A tryptophan sits in a loop of the target, beside strands rich in methionine and valine and a short way from an N-terminal helix. Together they formed the site for a nanobody directed at this bacterial protein, which carries a domain of the high potential iron-sulfur protein family.

Target sequence: MAQSTTELKKRAEEVDLSAESTNDDICGNCKYYQEMTDGIGYCAHRQVDMVVGEPWWCKLWEPDKETEAARKKG

Starting nanobody: QVQLQESGGGLVQAGGSLRLSCAASGRTFSVDYYGWFRQAPGTEREFVAAIETSNGATYYADSVKGRFTISIDKAKNTVYLQMNSLKPEDTAVYYCAAISISSDGFILTYWGQGTQVTVSS

Folding the sequences together gives this model.
């Protein structure tokens, strides 16, 4: 797996990884997010495969179980 | 900019112990966290443990709390994972990671090549 700074930034650009979200969809409530510490976690999506900020977002976002259940009720 | 090499994996019986090592080289002064992750066939990679280099704070996945301990020898640039009370469910390739938060807020994740841990019943 390429690990240069340039390759990592390119992967982030390809998935529109952003340090903020315009709605409630964030890495922190994404199905691929695994919390590490407050505010930082690991995104297990194969196209991401990197540590990200909890309030961040990318275009591959999908709801975690809790978020999916909450939105199904509404 | 950071190279990581894991070692210490192997075959162990359930209830046994292993200690993994991760030798870091390169721009290690810029690393904010070291972590251990694991991946079993047919599953996504999962977080195991992390240590914050500035203050030594440690963080663990619920599945390993009380059994695994992450530590660092900063003089040797080596990260350890002490794994006790091993279960067959712990069978996986274990990866060391180095995480750098750059001044522009970008988070860089560097991976090692992995070491196999196999826990037999």
């Amino acid at each position: 797996m390429a690990q240069s700074t340039t390759e990592l930034k390119k992967r982030a650009e390809e998935v529109d990884l952003s340090a903020e979200s315009t709605n409630d969809d964030i890495c922190g409530n994404c199905k691929y997010y695994q919390e590490m510490t407050d505010g930082i976690g690991y995104c297990a999506h194969r196209q991401v495969d990197m540590v990200v900020g909890e309030p961040w977002w990318c275009k591959l976002w999908e709801p975690d179980k809790e978020t999916e259940a909450a939105r199904k009720k509404g | 900019q950071v190279q990581l090499q894991e070692s210490g994996g192997g075959l162990v019986q359930a209830g046994g112990s292993l200690r993994l090592s991760c030798a870091a080289s390169g721009r290690t002064f810029s690393v904010d966290y070291y972590g251990w992750f694991r991946q079993a066939p047919g599953t996504e990679r999962e977080f195991v443990a992390a240590i914050e280099t500035s203050n030594g704070a440690t963080y663990y996945a619920d599945s390993v709390k009380g059994r695994f301990t992450i530590s660092i020898d900063k003089a040797k640039n080596t990260v350890y994972l002490q794994m006790n009370s091993l279960k067959p469910e712990d069978t996986a390739v274990y990866y060391c990671a180095a995480i750098s938060i750059s001044s522009d807020g970008f988070i860089l994740t560097y991976w090692g090549q992995g070491t196999q841990v196999t826990v037999s019943s």

Every structure here was predicted, and each change in binding was a model's judgement of a computed interface, with nothing measured. Residues are numbered sequentially along each chain, without an antibody numbering scheme.

At the start, the nanobody's framework residues Phe37, Arg45, Phe47 and Trp111 covered the target's Gln34, Met36 and Tyr42, and Arg45 formed a salt bridge with the target's Asp49. CDR1 and CDR2 met the target around Thr37, while CDR3 stretched from the helix across Val51 to Trp56. Each trial mutated the best design so far, the incumbent, and was compared with it.

## Trial 1: Position 55

N55D left predicted binding essentially unchanged. This CDR2 residue made no lasting contact with the target as either asparagine or aspartate, so the new negative charge apparently had nothing to act on. The starting design remained the incumbent.

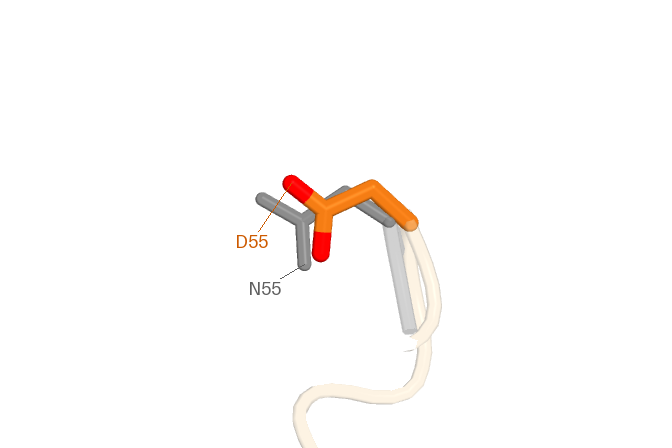
The N55D mutation, with the old side chain gray and the new one orange; target residues, blue in the close-ups, are too distant to appear here. The close-ups each come from a single predicted structure, whose polar contacts are dashed; a bond that most other predictions lack is treated as absent in the text.

## Trial 2: Position 109

T109N improved predicted binding. In CDR3, Thr109 had rested against the target's Met50 and hydrogen-bonded to the backbone of Val51. Asn109 kept both interactions and also packed against the target's Leu8 and Val51. The slightly longer amide probably filled the space better while still offering a polar partner to the strand's backbone. This design became the incumbent.

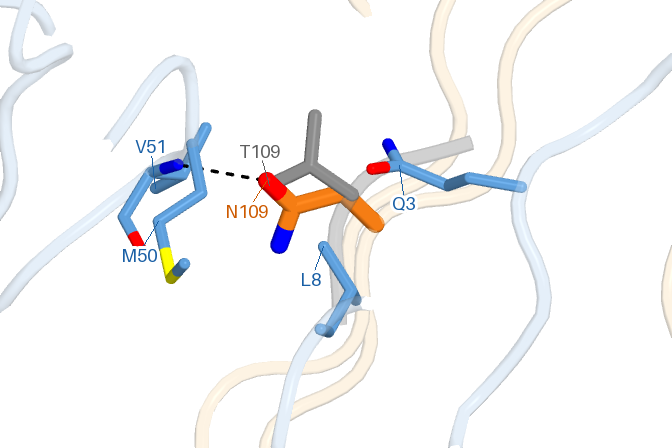
T109N among the target's Gln3, Leu8, Met50 and Val51.

## Trial 3: Positions 52, 104 and 106

With E52R/D104G/F106W, predicted binding stayed about level. In CDR3, Phe106 had lain on the target's helix at Leu8, Lys9 and Ala12, whereas Trp106 settled on Leu17, Ala19 and Trp56. Gly104 gave up the aspartate's marginal contact with the target's Lys9. In CDR2, Arg52 just grazed the target's Thr37, where glutamate had made no stable contact.

Elsewhere, the nanobody's Tyr59 left Met36 and its Leu108 left Thr5. Gains and losses may have cancelled, and the mutations were not kept.

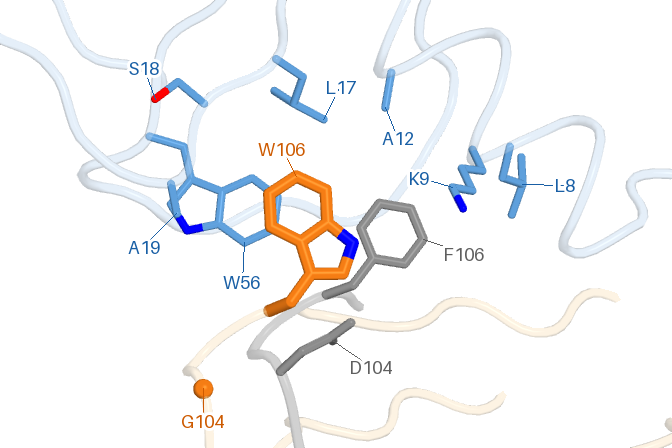
F106W and D104G with the target's Leu8, Lys9, Ala12, Leu17, Ala19 and Trp56.

## Trial 4: Positions 104, 107 and 109

D104L/I107V/N109L reduced predicted binding sharply. The nanobody's Ile107 had spanned the target's Ile40, Val51, Val52 and Trp56, but the shorter valine reached only Val51. Leu109 also touched only Val51 and, lacking a polar side chain, lost the hydrogen bond to its backbone. Leu104 found no partner. CDR3 thus lost both packing and a polar anchor, though this trial could not apportion the damage. The incumbent stood.

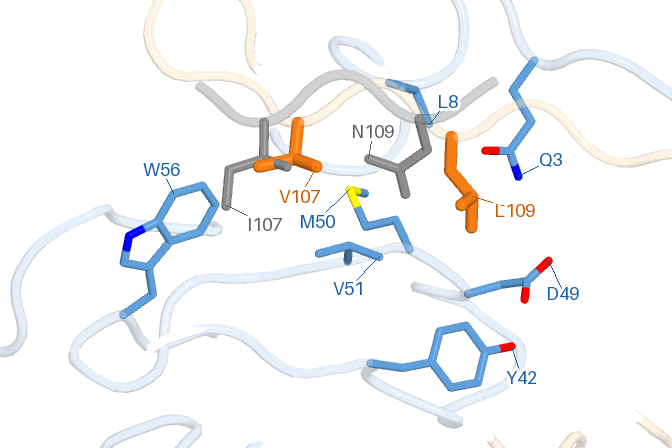
N109L and I107V near the target's Leu8, Met50, Val51 and Trp56.

## Trial 5: Positions 99, 106 and 108

Predicted binding was greatly reduced by I99M/F106Y/L108I, all in CDR3. Met99 added the target's Met36 to the Val51 contact that isoleucine had made, and residue 108 traded the target's Thr5 for Leu8. Tyr106 held on to Lys9 but lost Leu8 and Ala12. Its hydroxyl may have suited that nonpolar stretch of helix poorly, although either companion mutation could have contributed. All were discarded.

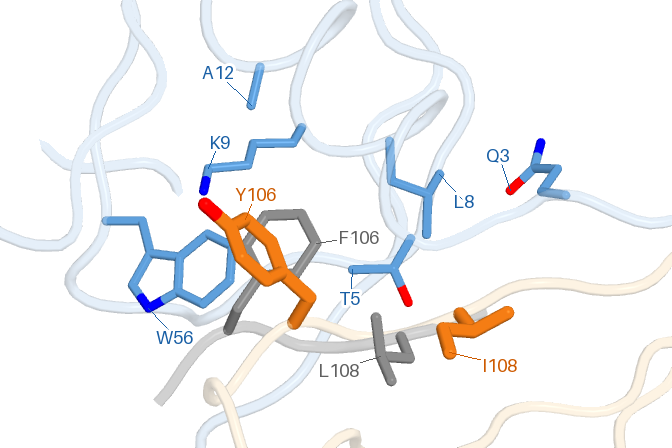
F106Y and L108I beside the target's Thr5, Leu8, Lys9 and Ala12.

## Trial 6: Positions 59, 104 and 109

Y59T/D104Q/N109M reduced predicted binding. In CDR2, Tyr59 had packed on the target's Met36 and Thr37; threonine kept Thr37 and replaced the Met36 packing with a hydrogen bond to its backbone. Gln104 made no stable contact. Met109 still lay against the target's Met50 and Val51 but lost Leu8 and the backbone hydrogen bond, which the new bond at position 59 may not have repaid. The incumbent was retained.

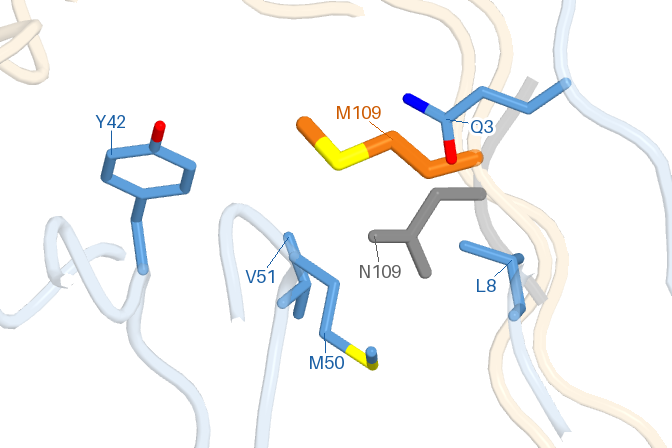
N109M with the target's Leu8, Tyr42, Met50 and Val51.

## Trial 7: Positions 59, 105 and 106

For Y59I/G105L/F106S, predicted binding was again reduced. Serine was probably too small and polar to stand in for Phe106, and its contacts with the target's helix vanished. Ile59 kept the target's Thr37 but not Met36, while Leu105 merely brushed Trp56, as glycine had.

The nanobody's Ile107 and Leu108 also slipped off Val51 and Thr5, respectively. New contacts from its framework, including a hydrogen bond from Arg45 to the target's Tyr42, did not appear to compensate, and the variant was dropped.

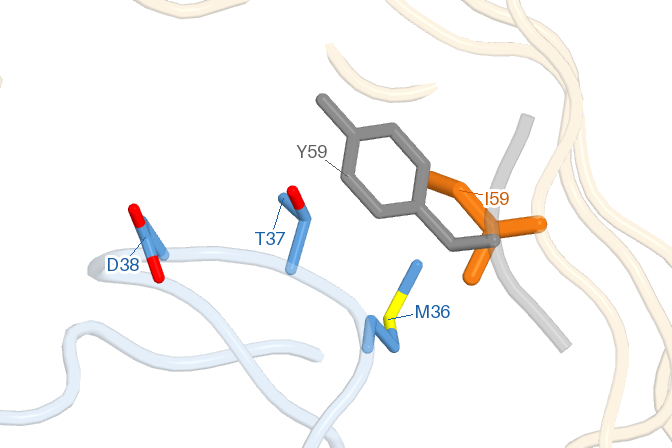
Y59I next to the target's Met36, Thr37 and Asp38.

## Trial 8: Position 109

On its own, N109L reduced predicted binding. Leucine packed against the target's Tyr42, Met50 and Val51, but lost asparagine's contact with Leu8 and its hydrogen bond to the Val51 backbone. Because the side chains are similar in size, the comparison suggested that polarity mattered: covering a backbone group without giving it a partner is usually costly.

The loss was smaller than in trial 4, implying that D104L, I107V or both had added to the damage there. Asn109 stayed.

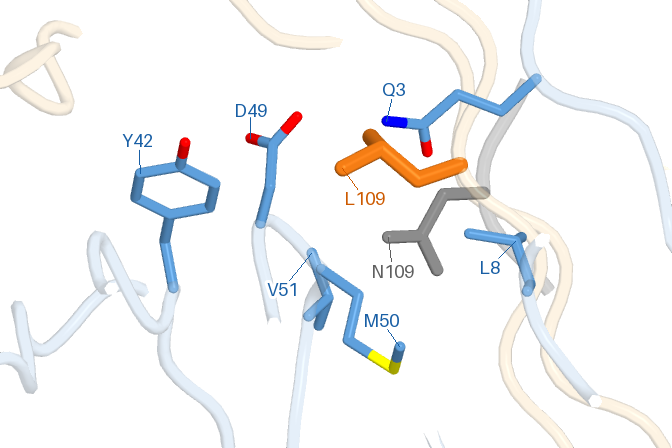
N109L against the target's Leu8, Tyr42, Met50 and Val51.

## Trial 9: Positions 99, 104 and 106

I99L/D104M/F106Y also reduced predicted binding. Leu99 preserved the contact with the target's Val51, but neither Met104 nor Tyr106 engaged the target steadily, so the phenylalanine's hold on the helix was gone. The nanobody's Tyr59, Ile107 and Leu108 shed contacts too, although Tyr110 picked up the target's Thr5. As in trial 5, tyrosine seemed a poor substitute at 106, but it was never tested alone. The incumbent did not change.

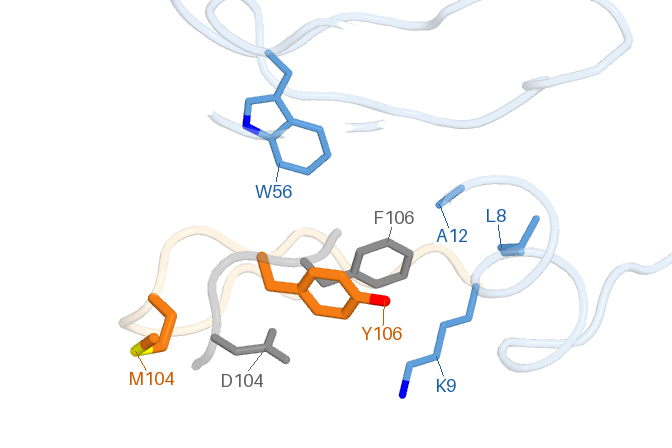
F106Y and D104M near the target's Leu8, Lys9, Ala12 and Trp56.

## Trial 10: Position 101

I101F made no appreciable difference to predicted binding. Isoleucine and phenylalanine at this CDR3 position both packed on the target's Ile40, and the larger ring reached nothing new. Either hydrophobic shape seemed acceptable, and Ile101 was kept.

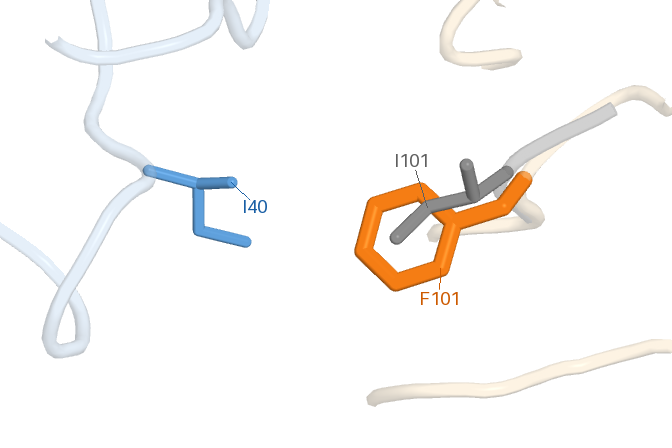
I101F beside the target's Ile40.

## Trial 11: Positions 33, 52 and 106

Y33L/E52R/F106W improved predicted binding. In CDR1, Tyr33 had covered the target's Thr37 and Ile40, whereas Leu33 touched only Ile40. Arg52 now hydrogen-bonded to Thr37, which glutamate had not engaged. Trp106 again left the helix for the target's Leu17, Ala19 and Trp56, a nonpolar patch suited to a broad indole ring. The nanobody's Tyr110 took over the Thr5 contact from Leu108.

Trial 3 had shared E52R and F106W without a gain, so the difference lay in adding Y33L, retaining Asp104, or both. One possibility was that the smaller leucine left room for arginine to reach Thr37. All three mutations entered the new incumbent.

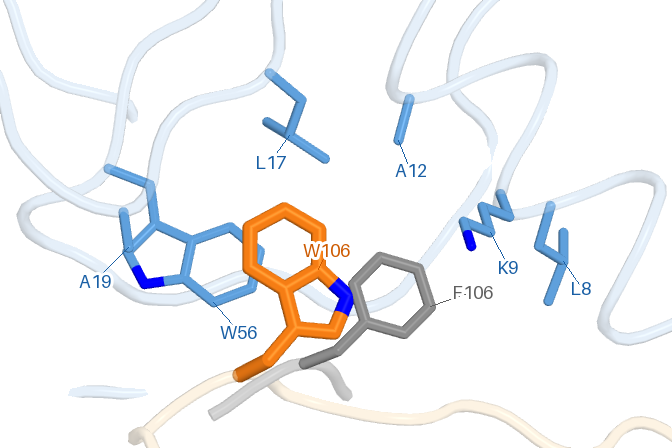
F106W with the target's Leu8, Lys9, Ala12, Leu17, Ala19 and Trp56.

## Trial 12: Positions 99 and 107

A large reduction in predicted binding followed I99F/I107A. Phe99 added the target's Met36 to Val51, but Ala107 touched only Val51, where isoleucine had reached Ile40, Val52 and Trp56. The nanobody's Trp106 shifted from Leu17 toward the helix, its Leu33 left Ile40, and its Arg45 lost the salt bridge to Asp49. Adding bulk at one CDR3 position while removing it at another seemed to unsettle the wider interface, and the pair was rejected.

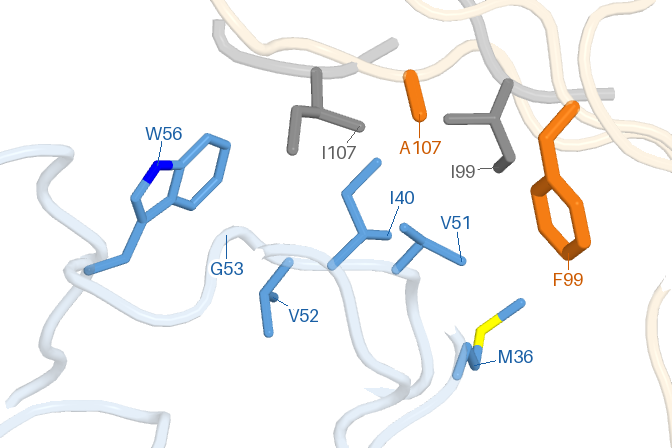
I107A and I99F among the target's Met36, Ile40, Val51, Val52 and Trp56.

## Trial 13: Position 106

W106I reduced predicted binding. Tryptophan's packing on the target's Leu17, Ala19 and Trp56 disappeared, and isoleucine found nothing in its place, although the nanobody's Arg45 gained a hydrogen bond to Gln3. This single mutation indicated that hydrophobicity alone was insufficient here, and that the ring's reach and flat face probably mattered. Trp106 was retained.

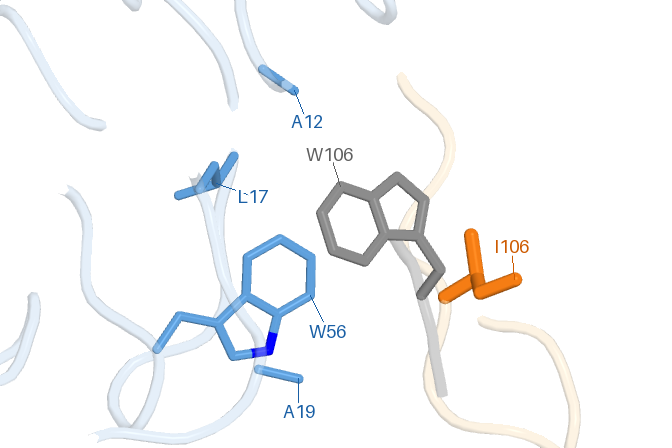
W106I near the target's Ala12, Leu17, Ala19 and Trp56.

## Trial 14: Position 59

Predicted binding was effectively unchanged by Y59F. Phenylalanine preserved the packing on the target's Met36 and Thr37 but lost the hydrogen bond that Tyr59 made to Thr37 in this incumbent. That bond therefore seemed to be worth little. With nothing gained, tyrosine stayed.

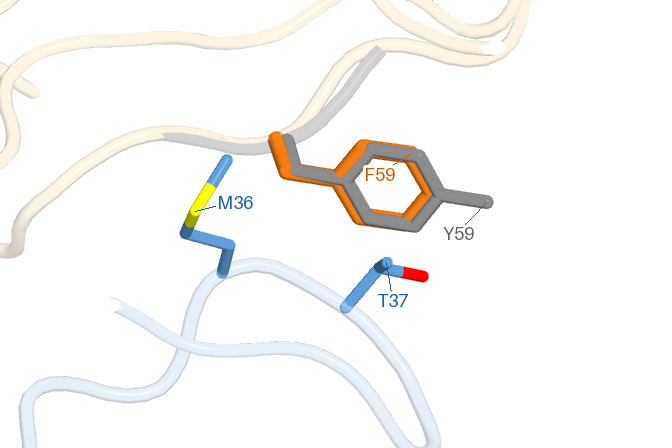
Y59F against the target's Met36 and Thr37.

## Trial 15: Positions 33, 107 and 109

L33F/I107E/N109F reduced predicted binding drastically. The model could not place the nanobody with confidence, so no new contacts could be interpreted. In the incumbent, Leu33 had touched the target's Ile40, Ile107 had lain on a hydrophobic surface, and Asn109 had bonded to the Val51 backbone. A charge at 107 and a bulky nonpolar ring at 109 were plausible causes, but neither was isolated. The incumbent stood.

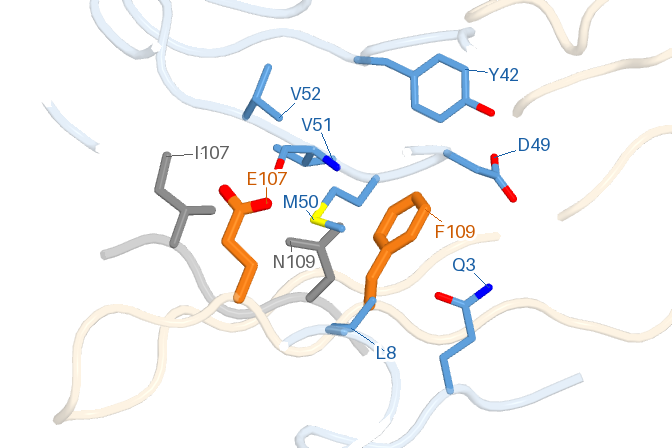
N109F and I107E in an uncertain pose near the target's Leu8, Met50, Val51 and Val52.

## Trial 16: Positions 31 and 108

V31I/L108H improved predicted binding. Neither position 31 in CDR1 nor position 108 in CDR3 had a persistent target contact before or after the change. Elsewhere, the nanobody's Arg45 gained a hydrogen bond to the target's Gln3, and its Ile107 lost Val52. These contacts did not explain the result, since the same Arg45 bond had accompanied a reduction in trial 13. The pair was carried forward into a new incumbent.

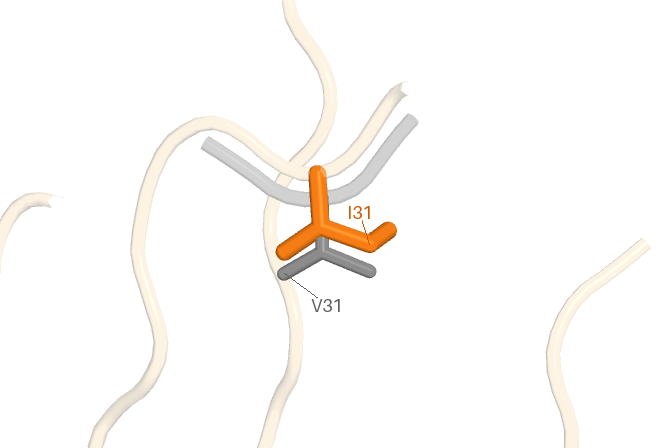
V31I, with no target residue near enough to be drawn.

## Trial 17: Positions 33 and 106

With L33Y/W106G, predicted binding was strongly reduced. Glycine left the target's Leu17, Ala19 and Trp56 without the ring that had covered them, and may also have made CDR3 more flexible. The restored Tyr33 regained the target's Thr37, while the nanobody's Arg52 and Tyr59 lost their hydrogen bonds to it, consistent with crowding around that threonine. Extra packing by the nanobody's Ile107 and Asn109 did not make up the difference, and neither mutation was kept.

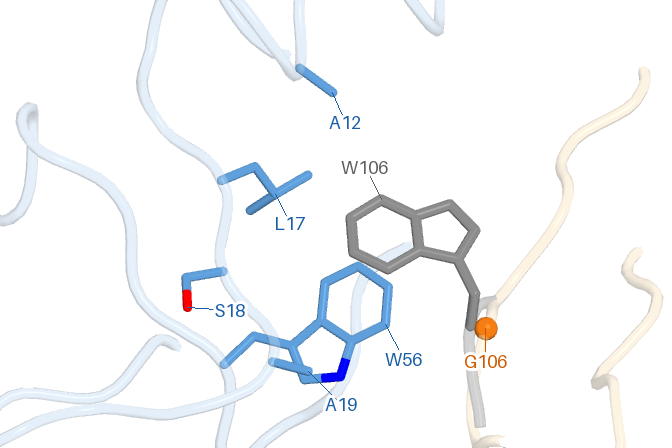
W106G facing the target's Ala12, Leu17, Ser18, Ala19 and Trp56.

## Trial 18: Positions 99 and 109

I99S/N109D greatly reduced predicted binding. Ser99 scarcely reached the target's Val51, on which isoleucine had packed. Asp109 kept both its packing on Val51 and the backbone hydrogen bond, so that bond alone did not ensure a good result. The nanobody's Leu33 moved from Ile40 to Met36 and Thr37, and its Arg45 lost hydrogen bonds to Gln3 and Tyr42. Lost hydrophobic cover at 99, a partly buried charge at 109, or both could have been responsible. The incumbent remained.

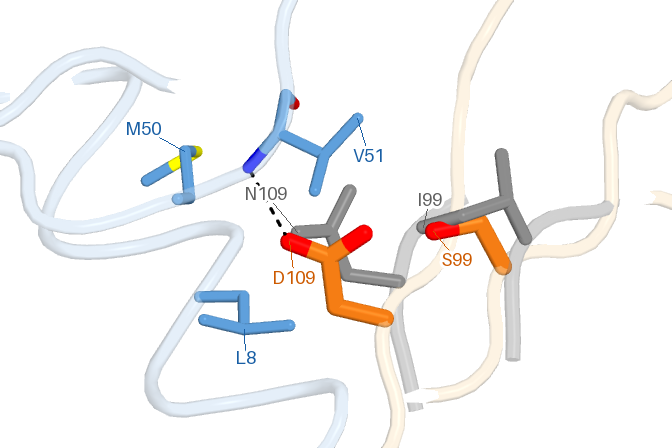
N109D and I99S near the target's Leu8, Met50 and Val51.

## The final design and the target's preferences

The best design came from trial 16 and carried V31I/Y33L/E52R/F106W/L108H/T109N. Its predicted binding was greatly improved over the start, and its interface was modelled with confidence.

Final nanobody: QVQLQESGGGLVQAGGSLRLSCAASGRTFSIDLYGWFRQAPGTEREFVAAIRTSNGATYYADSVKGRFTISIDKAKNTVYLQMNSLKPEDTAVYYCAAISISSDGWIHNYWGQGTQVTVSS

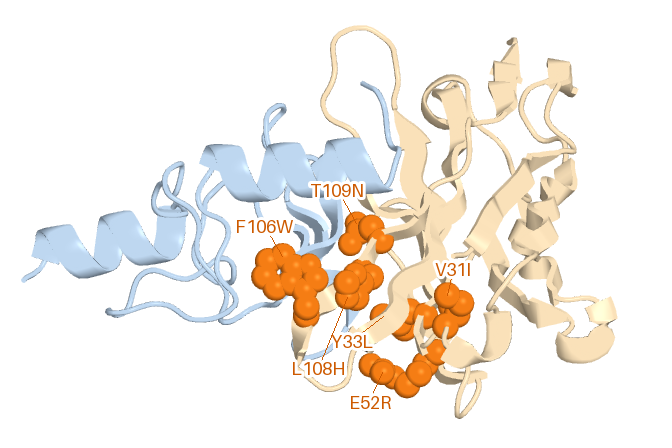
The whole final complex, with the target pale blue, the nanobody pale orange and the side chains that differ from the start as orange spheres.

The predictions favored a CDR3 that combined hydrophobic packing with a well-placed polar group. The clearest preferences, each supported by single mutations, were for tryptophan at 106, covering the target's Leu17, Ala19 and Trp56, and asparagine at 109, bonding to the Val51 backbone. Isoleucines at 99 and 107 packed on the target's Val51 and Trp56, respectively, and every variant that replaced either did worse, though always with other mutations present.

Around the target's Thr37 and Ile40, the model favored the nanobody's Leu33 and Arg52 as a combination, with either tyrosine or phenylalanine at 59. The framework's Phe37, Arg45, Phe47 and Trp111 remained on the target's Gln34, Met36, Tyr42 and Asp49 and were never mutated. Positions 55 and 101 tolerated the substitutions tried, while the benefit of Ile31 with His108 remained unexplained.

The changes to avoid, by these predictions, were small or aliphatic side chains at 106, nonpolar ones at 109 and, less certainly, tyrosine at 106, a smaller side chain at 107, or a negative charge at 107 or 109.